# Mutating a minibinder against an Enterococcus VRR-NUC domain-containing protein

The target is a VRR-NUC domain-containing protein from Enterococcus.

Target sequence: MILEKDVESYFKKQIEKKGAWCPKWESPGTRGVPDRLVFLPEGRITVVEMKRPKGGVVSKSQKKIAEKLRDLGHSVWHCYSKEEADWLINTFEEMGWLQ

Starting binder: VASSRAARRRRRRRRRVVEEFAQMLRTIEAAKRRGEPREVRFAKSQLRDEIDGQRRSARRSPRFRRAVRRLRIFLDAL

Co-folded model of the target and the binder:
């Protein structure tokens, strides 16, 4: 069984190899923030919520935070597997967001 | 007027989102032409979910909702 921690560690390691910085987002007093901030070259920021491959559920507070971020023009990506991590990173490369 | 300025800024942000989704859709089309069915499957699922999330978050922006719906239709057809 692949754990959420394993997918998260993989995503961080792979995207940081490509010029990003992927710290954990911690926000005391605010529930439901995504797990990871992703700082990309040229001042771009996105966010990724990590879920385990089986039983990964987006909570009500996570949906509320996602709504706030989307209203400001941010996307909130969800990542359930290493394969989805690979897709996200490849997509960011194809968008020109990674060096 | 302040409300007009905020509306223009909101429209600009949403246009940027639509443009980003359109570009991502093109990357998925390219993966399909390369014969990469696992990449296509994962990418469709991810972009579909975010398009739906953006639509839900933009209940009072009918032009934006229509634009992302059109992209969703193209995505589903891939």
């Amino acid at each position: 069984m692949i754990l959420e921690k394993d997918v998260e560690s993989y995503f961080k390691k792979q995207i940081e190899k490509k010029g990003a910085w992927c710290p954990k987002w911690e926000s005391p007093g605010t529930r439901g923030v995504p797990d990871r901030l992703v700082f990309l070259p040229e001042g771009r920021i996105t966010v990724v919520e990590m879920k385990r491959p089986k039983g990964g559920v987006v909570s009500k507070s996570q949906k509320k935070i996602a709504e706030k971020l989307r209203d400001l023009g941010h996307s909130v990506w969800h990542c359930y597997s290493k394969e989805e991590a690979d897709w996200l990173i490849n997509t960011f490369e194809e968008m020109g967001w990674l060096q | 007027v302040a409300s007009s300025r905020a509306a223009r800024r909101r429209r600009r942000r949403r246009r940027r989102v639509v443009e980003e989704f359109a570009q991502m859709l093109r990357t998925i089309e390219a993966a399909k032409r390369r014969g990469e069915p696992r990449e296509v499957r994962f990418a469709k699922s991810q972009l579909r979910d975010e398009i739906d999330g953006q639509r839900r978050s933009a209940r009072r922006s009918p032009r934006f909702r229509r634009a992302v719906r059109r992209l969703r239709i193209f995505l589903d057809a891939l």

Every structure and every change in binding described here is computed, not measured.

1. Binder R38, on helix 2, forms a salt bridge with target E83. Should I worry that R38L might wreck binding? Yes, binding is predicted to worsen, and the starting design remains the running best. The leucine only grazes target W87, and several other contacts rearrange. The likely cost is the lost charge pair, which a hydrocarbon side chain cannot replace.

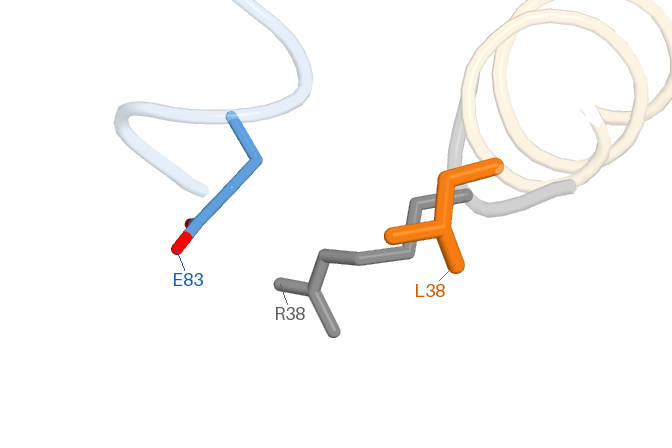
R38L beside target E83, with the old side chain in gray, the new one in orange and the target in blue. These views use one predicted model apiece and draw its polar contacts as dashes; a bond that most other predictions lack is treated as absent in the text.

2. Binder V17 rests on target G73 and binder A43 on target W87, while binder E50 pairs with target R70, lies along S75 to W77 and hydrogen-bonds to the V76 backbone. What does V17L+A43G+E50Q do to affinity? It has no discernible predicted effect and is not kept. L17 and G43 make little contact, and Q50 keeps the backbone bond without the salt bridge. The binder shifts and its R56 pairs with target D71, which may offset the losses.

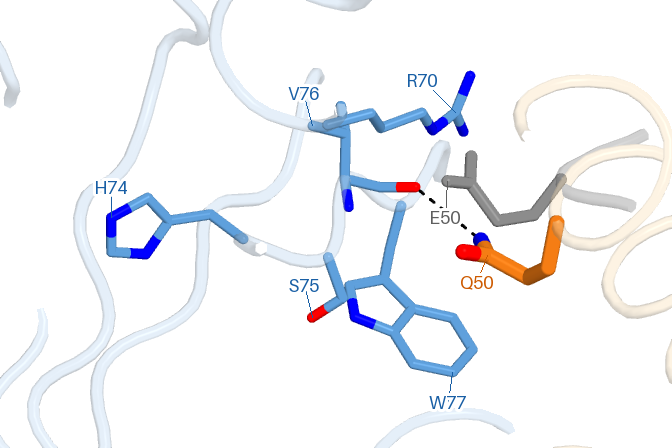
E50Q with target R70 and H74 to W77.

3. Binder E20 pairs with target R44 and touches M95 and W97, and binder E39 hydrogen-bonds to target N90. Is E20D+E39A affinity-enhancing, affinity-reducing or affinity-neutral? It is predicted to be strongly enhancing, and becomes the running best. D20 still touches target M95 and W97, though here without the salt bridge, while binder A39 and F42 settle against target W87. Removing a glutamate near the target's acidic helix may help, but neither mutation is tested alone.

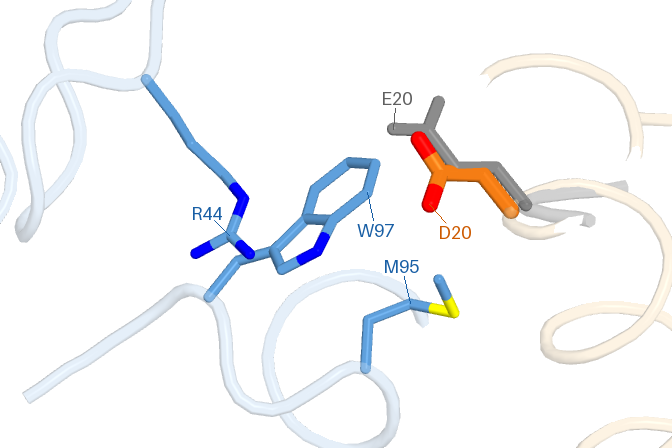
E20D with target R44, M95 and W97.

4. Binder M24 nestles among target W77, T91, M95 and W97, binder Q46 bonds to the backbone of target H78 and E84, and binder E50 pairs with target R70. If M24L+Q46K+E50Q were built, would it beat the running best? Probably not; it is predicted to fall far short. L24 reaches only target W77 and M95, and Q50 loses the salt bridge. New charge pairs, including K46 with target E84, apparently cannot make up for the lost contacts.

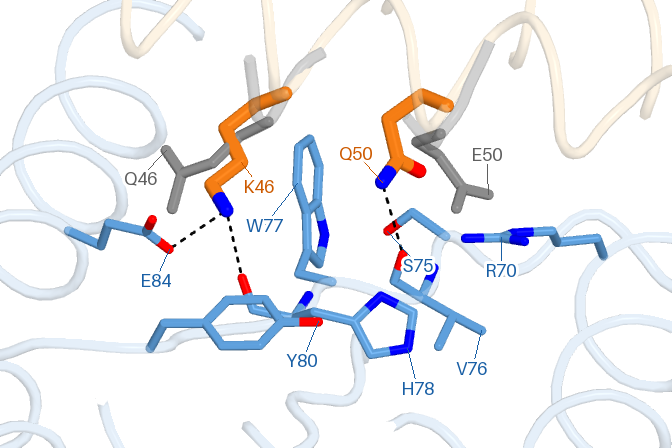
Q46K+E50Q with target R70, V76, W77, H78 and E84.

5. Binder F42 lies against target E83, E84 and W87, binder E50 pairs with target R70, and binder S57 touches target E67 and R70. Does F42I+E50Q+S57A gain or lose affinity compared with the running best? It loses a great deal in the prediction. I42 retains target E83 and W87, but Q50 gives up its salt bridge and A57 has no lasting contact. Releasing target R70 at two positions together may be the problem.

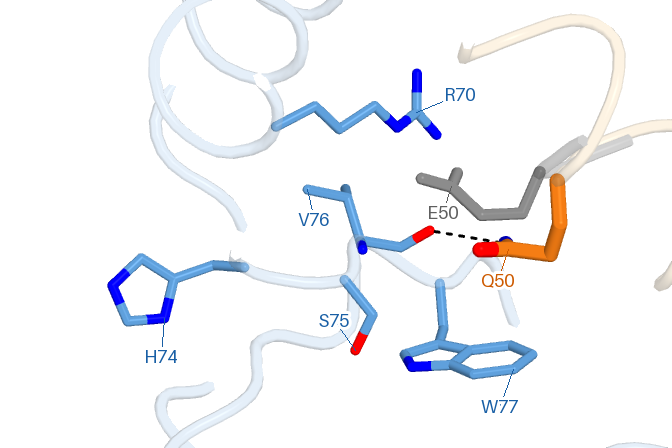
E50Q beside target R70, S75, V76 and W77.

6. Binder R38 pairs with target E83, binder R56 sits near the like charge of target R70, and binder S57 touches target E67 and R70. Would R38M+R56L+S57V bind less well than the running best? Yes, it is expected to bind less well. V57 keeps the serine's contacts, but neither M38 nor L56 holds on to the target. As with R38L, losing the salt bridge probably matters, here outweighing any relief from charge repulsion.

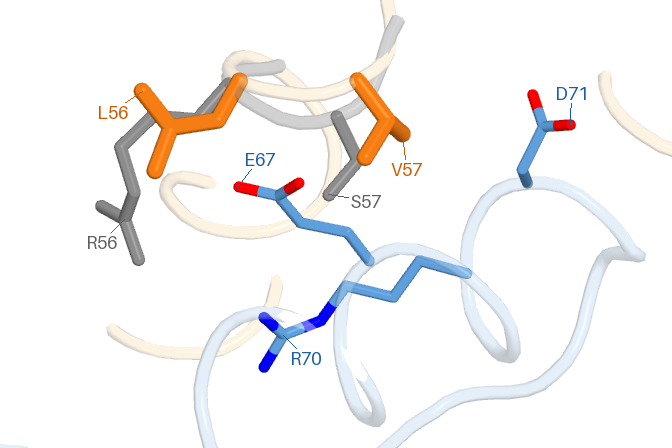
R56L+S57V with target E67, R70 and D71.

7. Binder R14 and E50 form salt bridges with target D71 and R70 respectively, and binder D20 touches target M95 and W97. Is there reason to fear that R14H+D20I+E50D harms binding? Yes, predicted binding weakens. H14 loses contact, I20 keeps only target W97, and the binder shifts. D50 still pairs with target R70 and now bonds to S75, but misses the V76 backbone, plausibly because aspartate is one carbon shorter. Any of these losses could contribute.

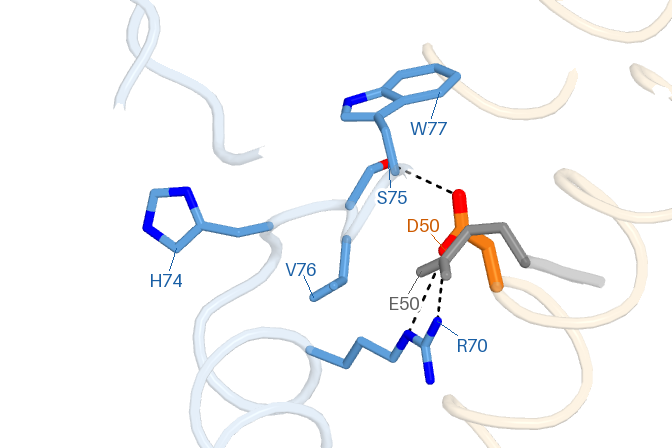
E50D with target R70 and H74 to W77.

8. Binder M24 sits among target W77, T91, M95 and W97, binder R38 pairs with target E83, and binder L47 brushes target W77. How does M24S+R38K+L47A affect affinity? Computed affinity drops sharply. S24 and A47 make no stable contact, K38 lies on target W87 without the salt bridge, and the binder moves. The small side chains probably leave the target's hydrophobic patch poorly covered, adding to the loss of the charge pair.

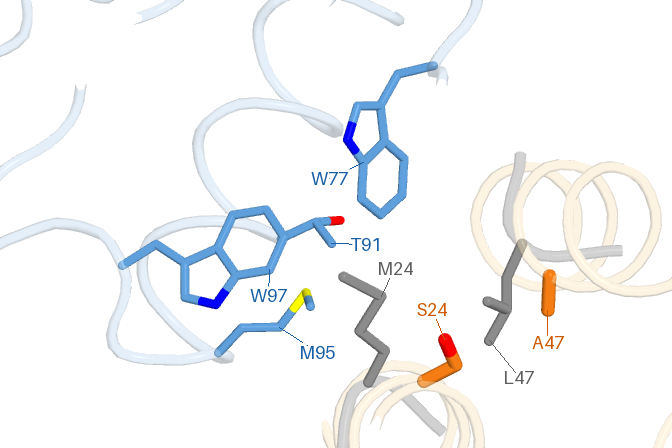
M24S+L47A with target W77, T91, M95 and W97.

9. The ring of binder F42 contacts target E83, E84 and W87. Does F42H count as enhancing, reducing or neutral for affinity? It is neutral in the prediction and is not carried forward. Histidine still lies against target E83 and W87 and adds a hydrogen bond to E83, while binder Q46 loses its bond to the target H78 backbone. This partly polar site seems to accept either ring.

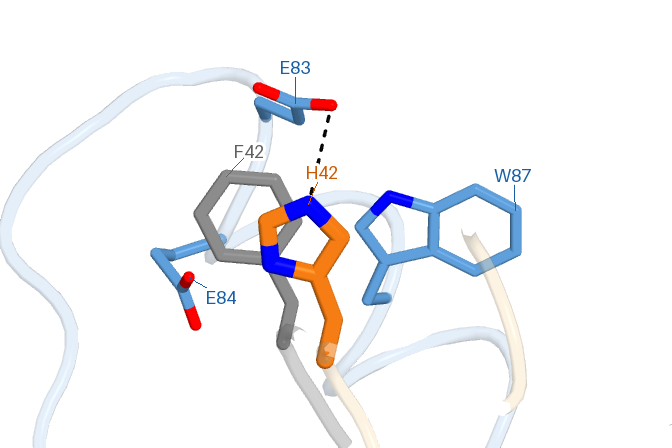
F42H with target E83, E84 and W87.

10. Binder M24 contacts target W77, T91, M95 and W97, and binder Q46 touches target L88 and bonds to the backbone of H78 and E84. Would M24L+Q46K, once made, outdo the running best? Probably not; its modelled binding is far weaker, even with binder E50 left in place. L24 touches only target M95. K46 pairs with target E84 but loses that residue's backbone and L88. Branched leucine may fit less well than flexible methionine, though the lysine could also be responsible.

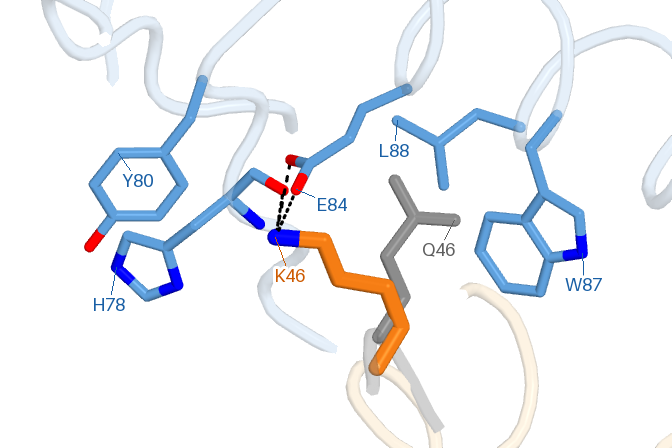
Q46K with target H78, Y80, E84, W87 and L88.

11. Binder A2 and A31, both on helix 1, have no steady contact with the target, while binder F42 rests on target E83, E84 and W87. Is affinity gained or lost with A2P+A31Y+F42I? A gain is predicted, and this variant becomes the running best. Y31 lies against target W87 and hydrogen-bonds to N90 and T91, I42 keeps the phenylalanine's partners, and P2 adds no contact. The tyrosine's ring and hydroxyl offer a plausible explanation, although no variant isolates it.

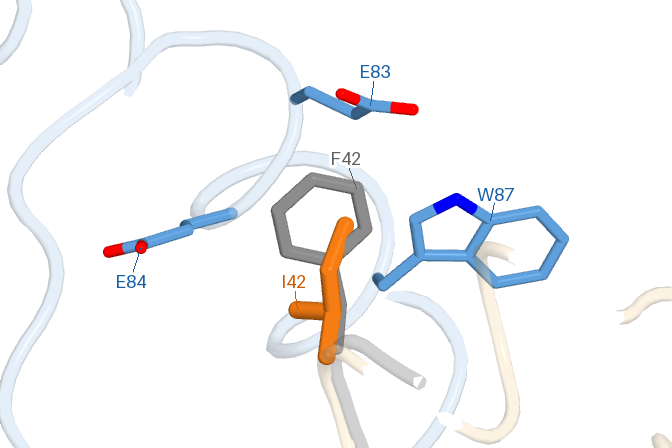
F42I with target E83, E84 and W87.

12. In the running best, binder R34 forms a salt bridge with target E94, and binder A39 sits against target W87. Should I be concerned that R34S+A39V might spoil binding? Yes, it is predicted to be far worse. The binder cannot be placed reliably, so its new contacts are unknown. Serine cannot supply the charge pair and valine might crowd the tryptophan, but both explanations are conjecture.

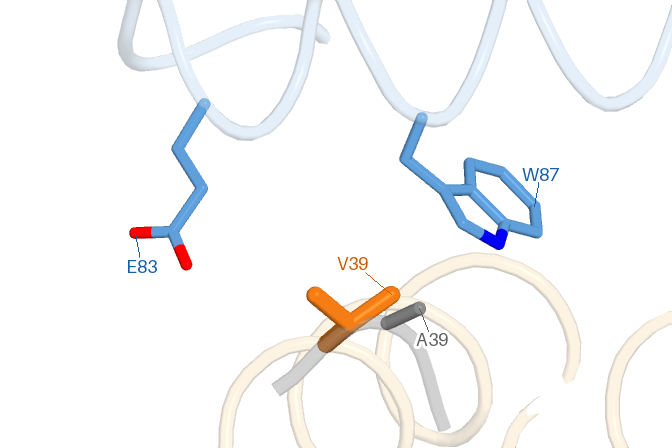
A39V with target E83 and W87.

13. Binder T27 touches target T91 and E94, and binder R34 pairs with that same glutamate. What effect does T27L+R34N have on affinity? Predicted affinity falls steeply. L27 trades target T91 for M95, N34 has no stable partner, and binder Y31 loses its bond to the target T91 backbone. This variant and the previous one both remove binder R34, which suggests that its charge matters, though each carries another mutation.

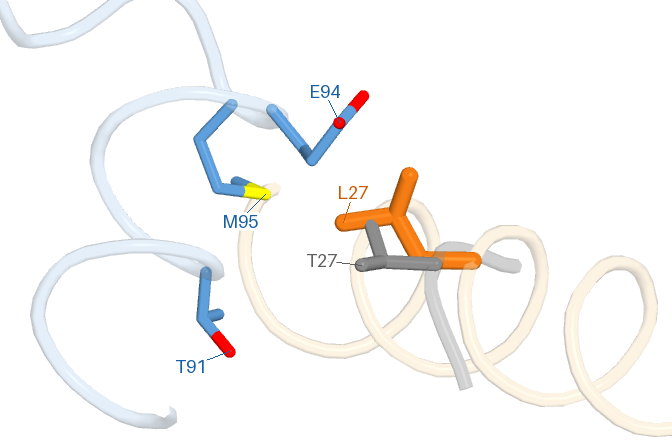
T27L with target T91, E94 and M95.

14. Binder M24 now contacts target W77, F92, M95 and W97, binder Y31 engages target W87, N90 and T91, and binder E50 holds target R70 and the nearby strand. Is M24I+Y31S+E50M best classed as enhancing, reducing or neutral? It is predicted to reduce affinity greatly. No trustworthy bound arrangement emerges, so contacts cannot explain the result. Altering three well-connected side chains at once probably removes too much support.

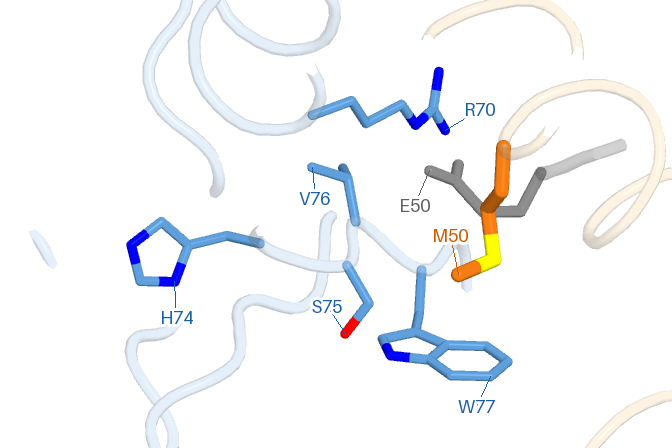
E50M with target R70 and H74 to W77.

15. Binder R38 and E50 pair with target E83 and R70 respectively, and binder Q54 touches target R70 and bonds to the H74 backbone. Supposing R38K+E50Q+Q54D were built, would it surpass the running best? Probably not; it is expected to trail far behind. Its position on the target is uncertain. The shorter aspartate might miss the backbone bond just as E50Q removes a salt bridge, but there are no contacts to confirm this.

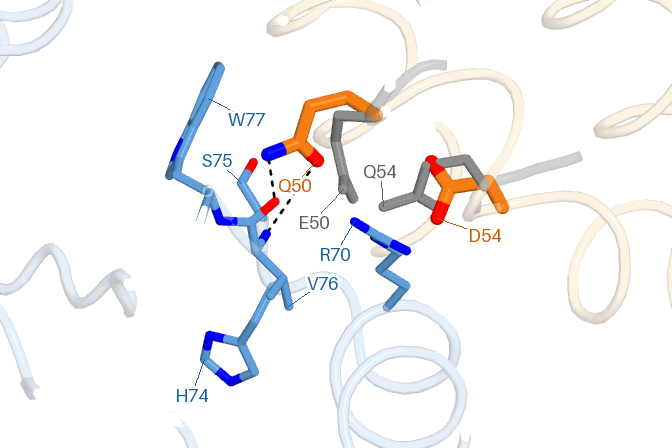
E50Q+Q54D with target R70 and H74 to W77.

16. Binder Y31 rests on target W87 and bonds to N90 and T91, while binder E50 bonds to target R70 and the V76 backbone. Does Y31R+E50L gain affinity or lose it? A large loss is predicted. R31 keeps target W87 and N90 but not T91, and L50 only touches target W77. Leucine has no polar group, so the likely cause is the loss of polar bonds at both sites.

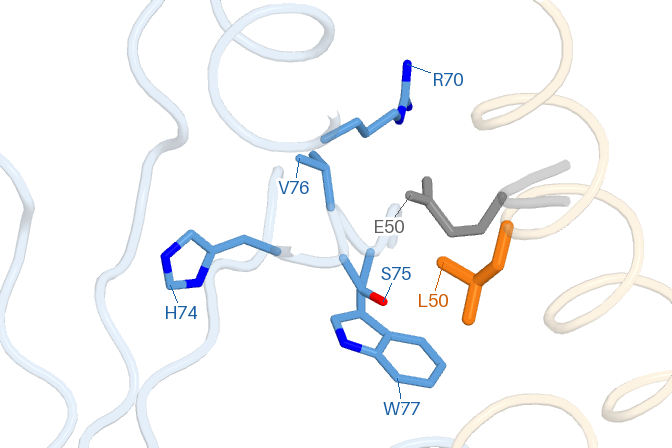
E50L with target R70 and H74 to W77.

17. Binder T27 lies against target T91 and E94. Would T27V bind less well than the running best? No, it is predicted to bind better, and it becomes the running best. Valine touches the same target residues, so the contacts alone do not explain the gain. It has nearly threonine's shape, with a methyl in place of the hydroxyl, and may spare the cost of burying a polar group.

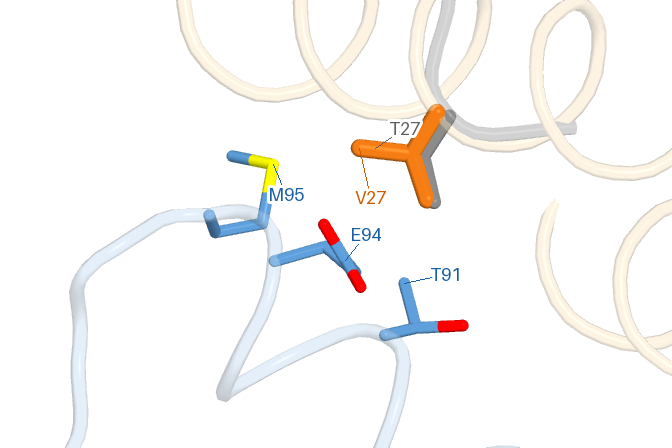
T27V with target T91, E94 and M95.

18. Binder R16 has no steady partner on the target, binder R38 pairs with target E83, and binder Q46 touches target L88 and bonds to the E84 backbone. Would R16I+R38Y+Q46E bind more weakly than the running best? Yes, far more weakly according to the prediction, which gives no dependable placement. Removing a positive charge and adding a negative one near target E83 and E84 is plausibly unfavorable.

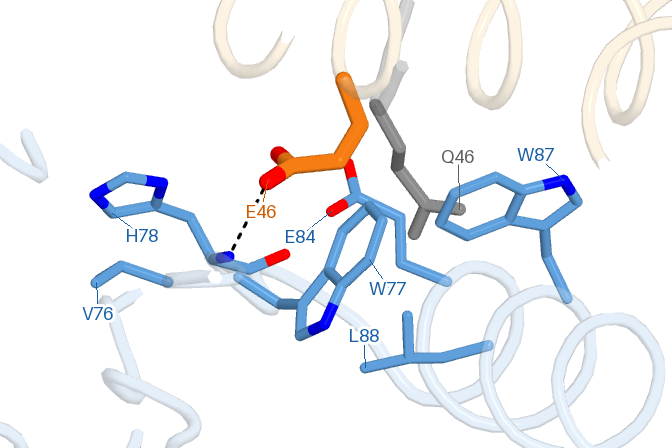
Q46E with target H78, E84, W87 and L88.

The best design overall is variant 17, which carries A2P+E20D+T27V+A31Y+E39A+F42I. It is predicted to bind far better than the starting design, and its interface is modelled with confidence.

Final binder: VPSSRAARRRRRRRRRVVEDFAQMLRVIEAYKRRGEPRAVRIAKSQLRDEIDGQRRSARRSPRFRRAVRRLRIFLDAL

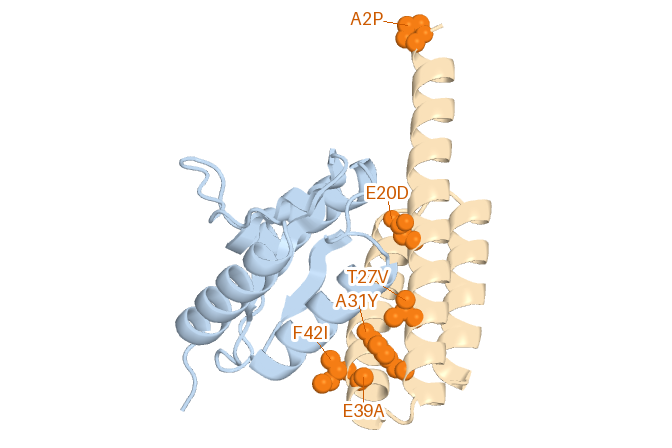
The final complex, with the target in pale blue, the binder in pale orange and the side chains that differ from the start as orange spheres.

What, then, does this target want from a binder? On binder helix 1, the predictions favor methionine at 24 against target W77, F92, M95 and W97, and valine over threonine at 27, beside target T91 and E94. Tyrosine at 31 reaches target W87, N90 and T91, and aspartate at 20 pairs with target R44 in the final model, though both arrive alongside other mutations. Binder R13 and R14 hold the target around D71, and binder R34 seems worth keeping, although its salt bridge is absent from the final model.

On helix 2, the predictions favor arginine at 38 for target E83, with a small alanine at 39 against target W87. Position 42 accommodates phenylalanine, histidine or, in the final design, isoleucine. Glutamines at 46 and 54 bond to the target backbone, and glutamate at 50 reaches both target R70 and the V76 backbone.

The predictions argue against giving up binder R38, and against replacing binder M24, R34 or Q46, although those three are only changed in combinations. Replacing binder E50 is also risky: one such variant breaks even in predicted binding, and all the others lose. Extra salt bridges do not appear to rescue a variant that gives up hydrophobic packing and backbone hydrogen bonds.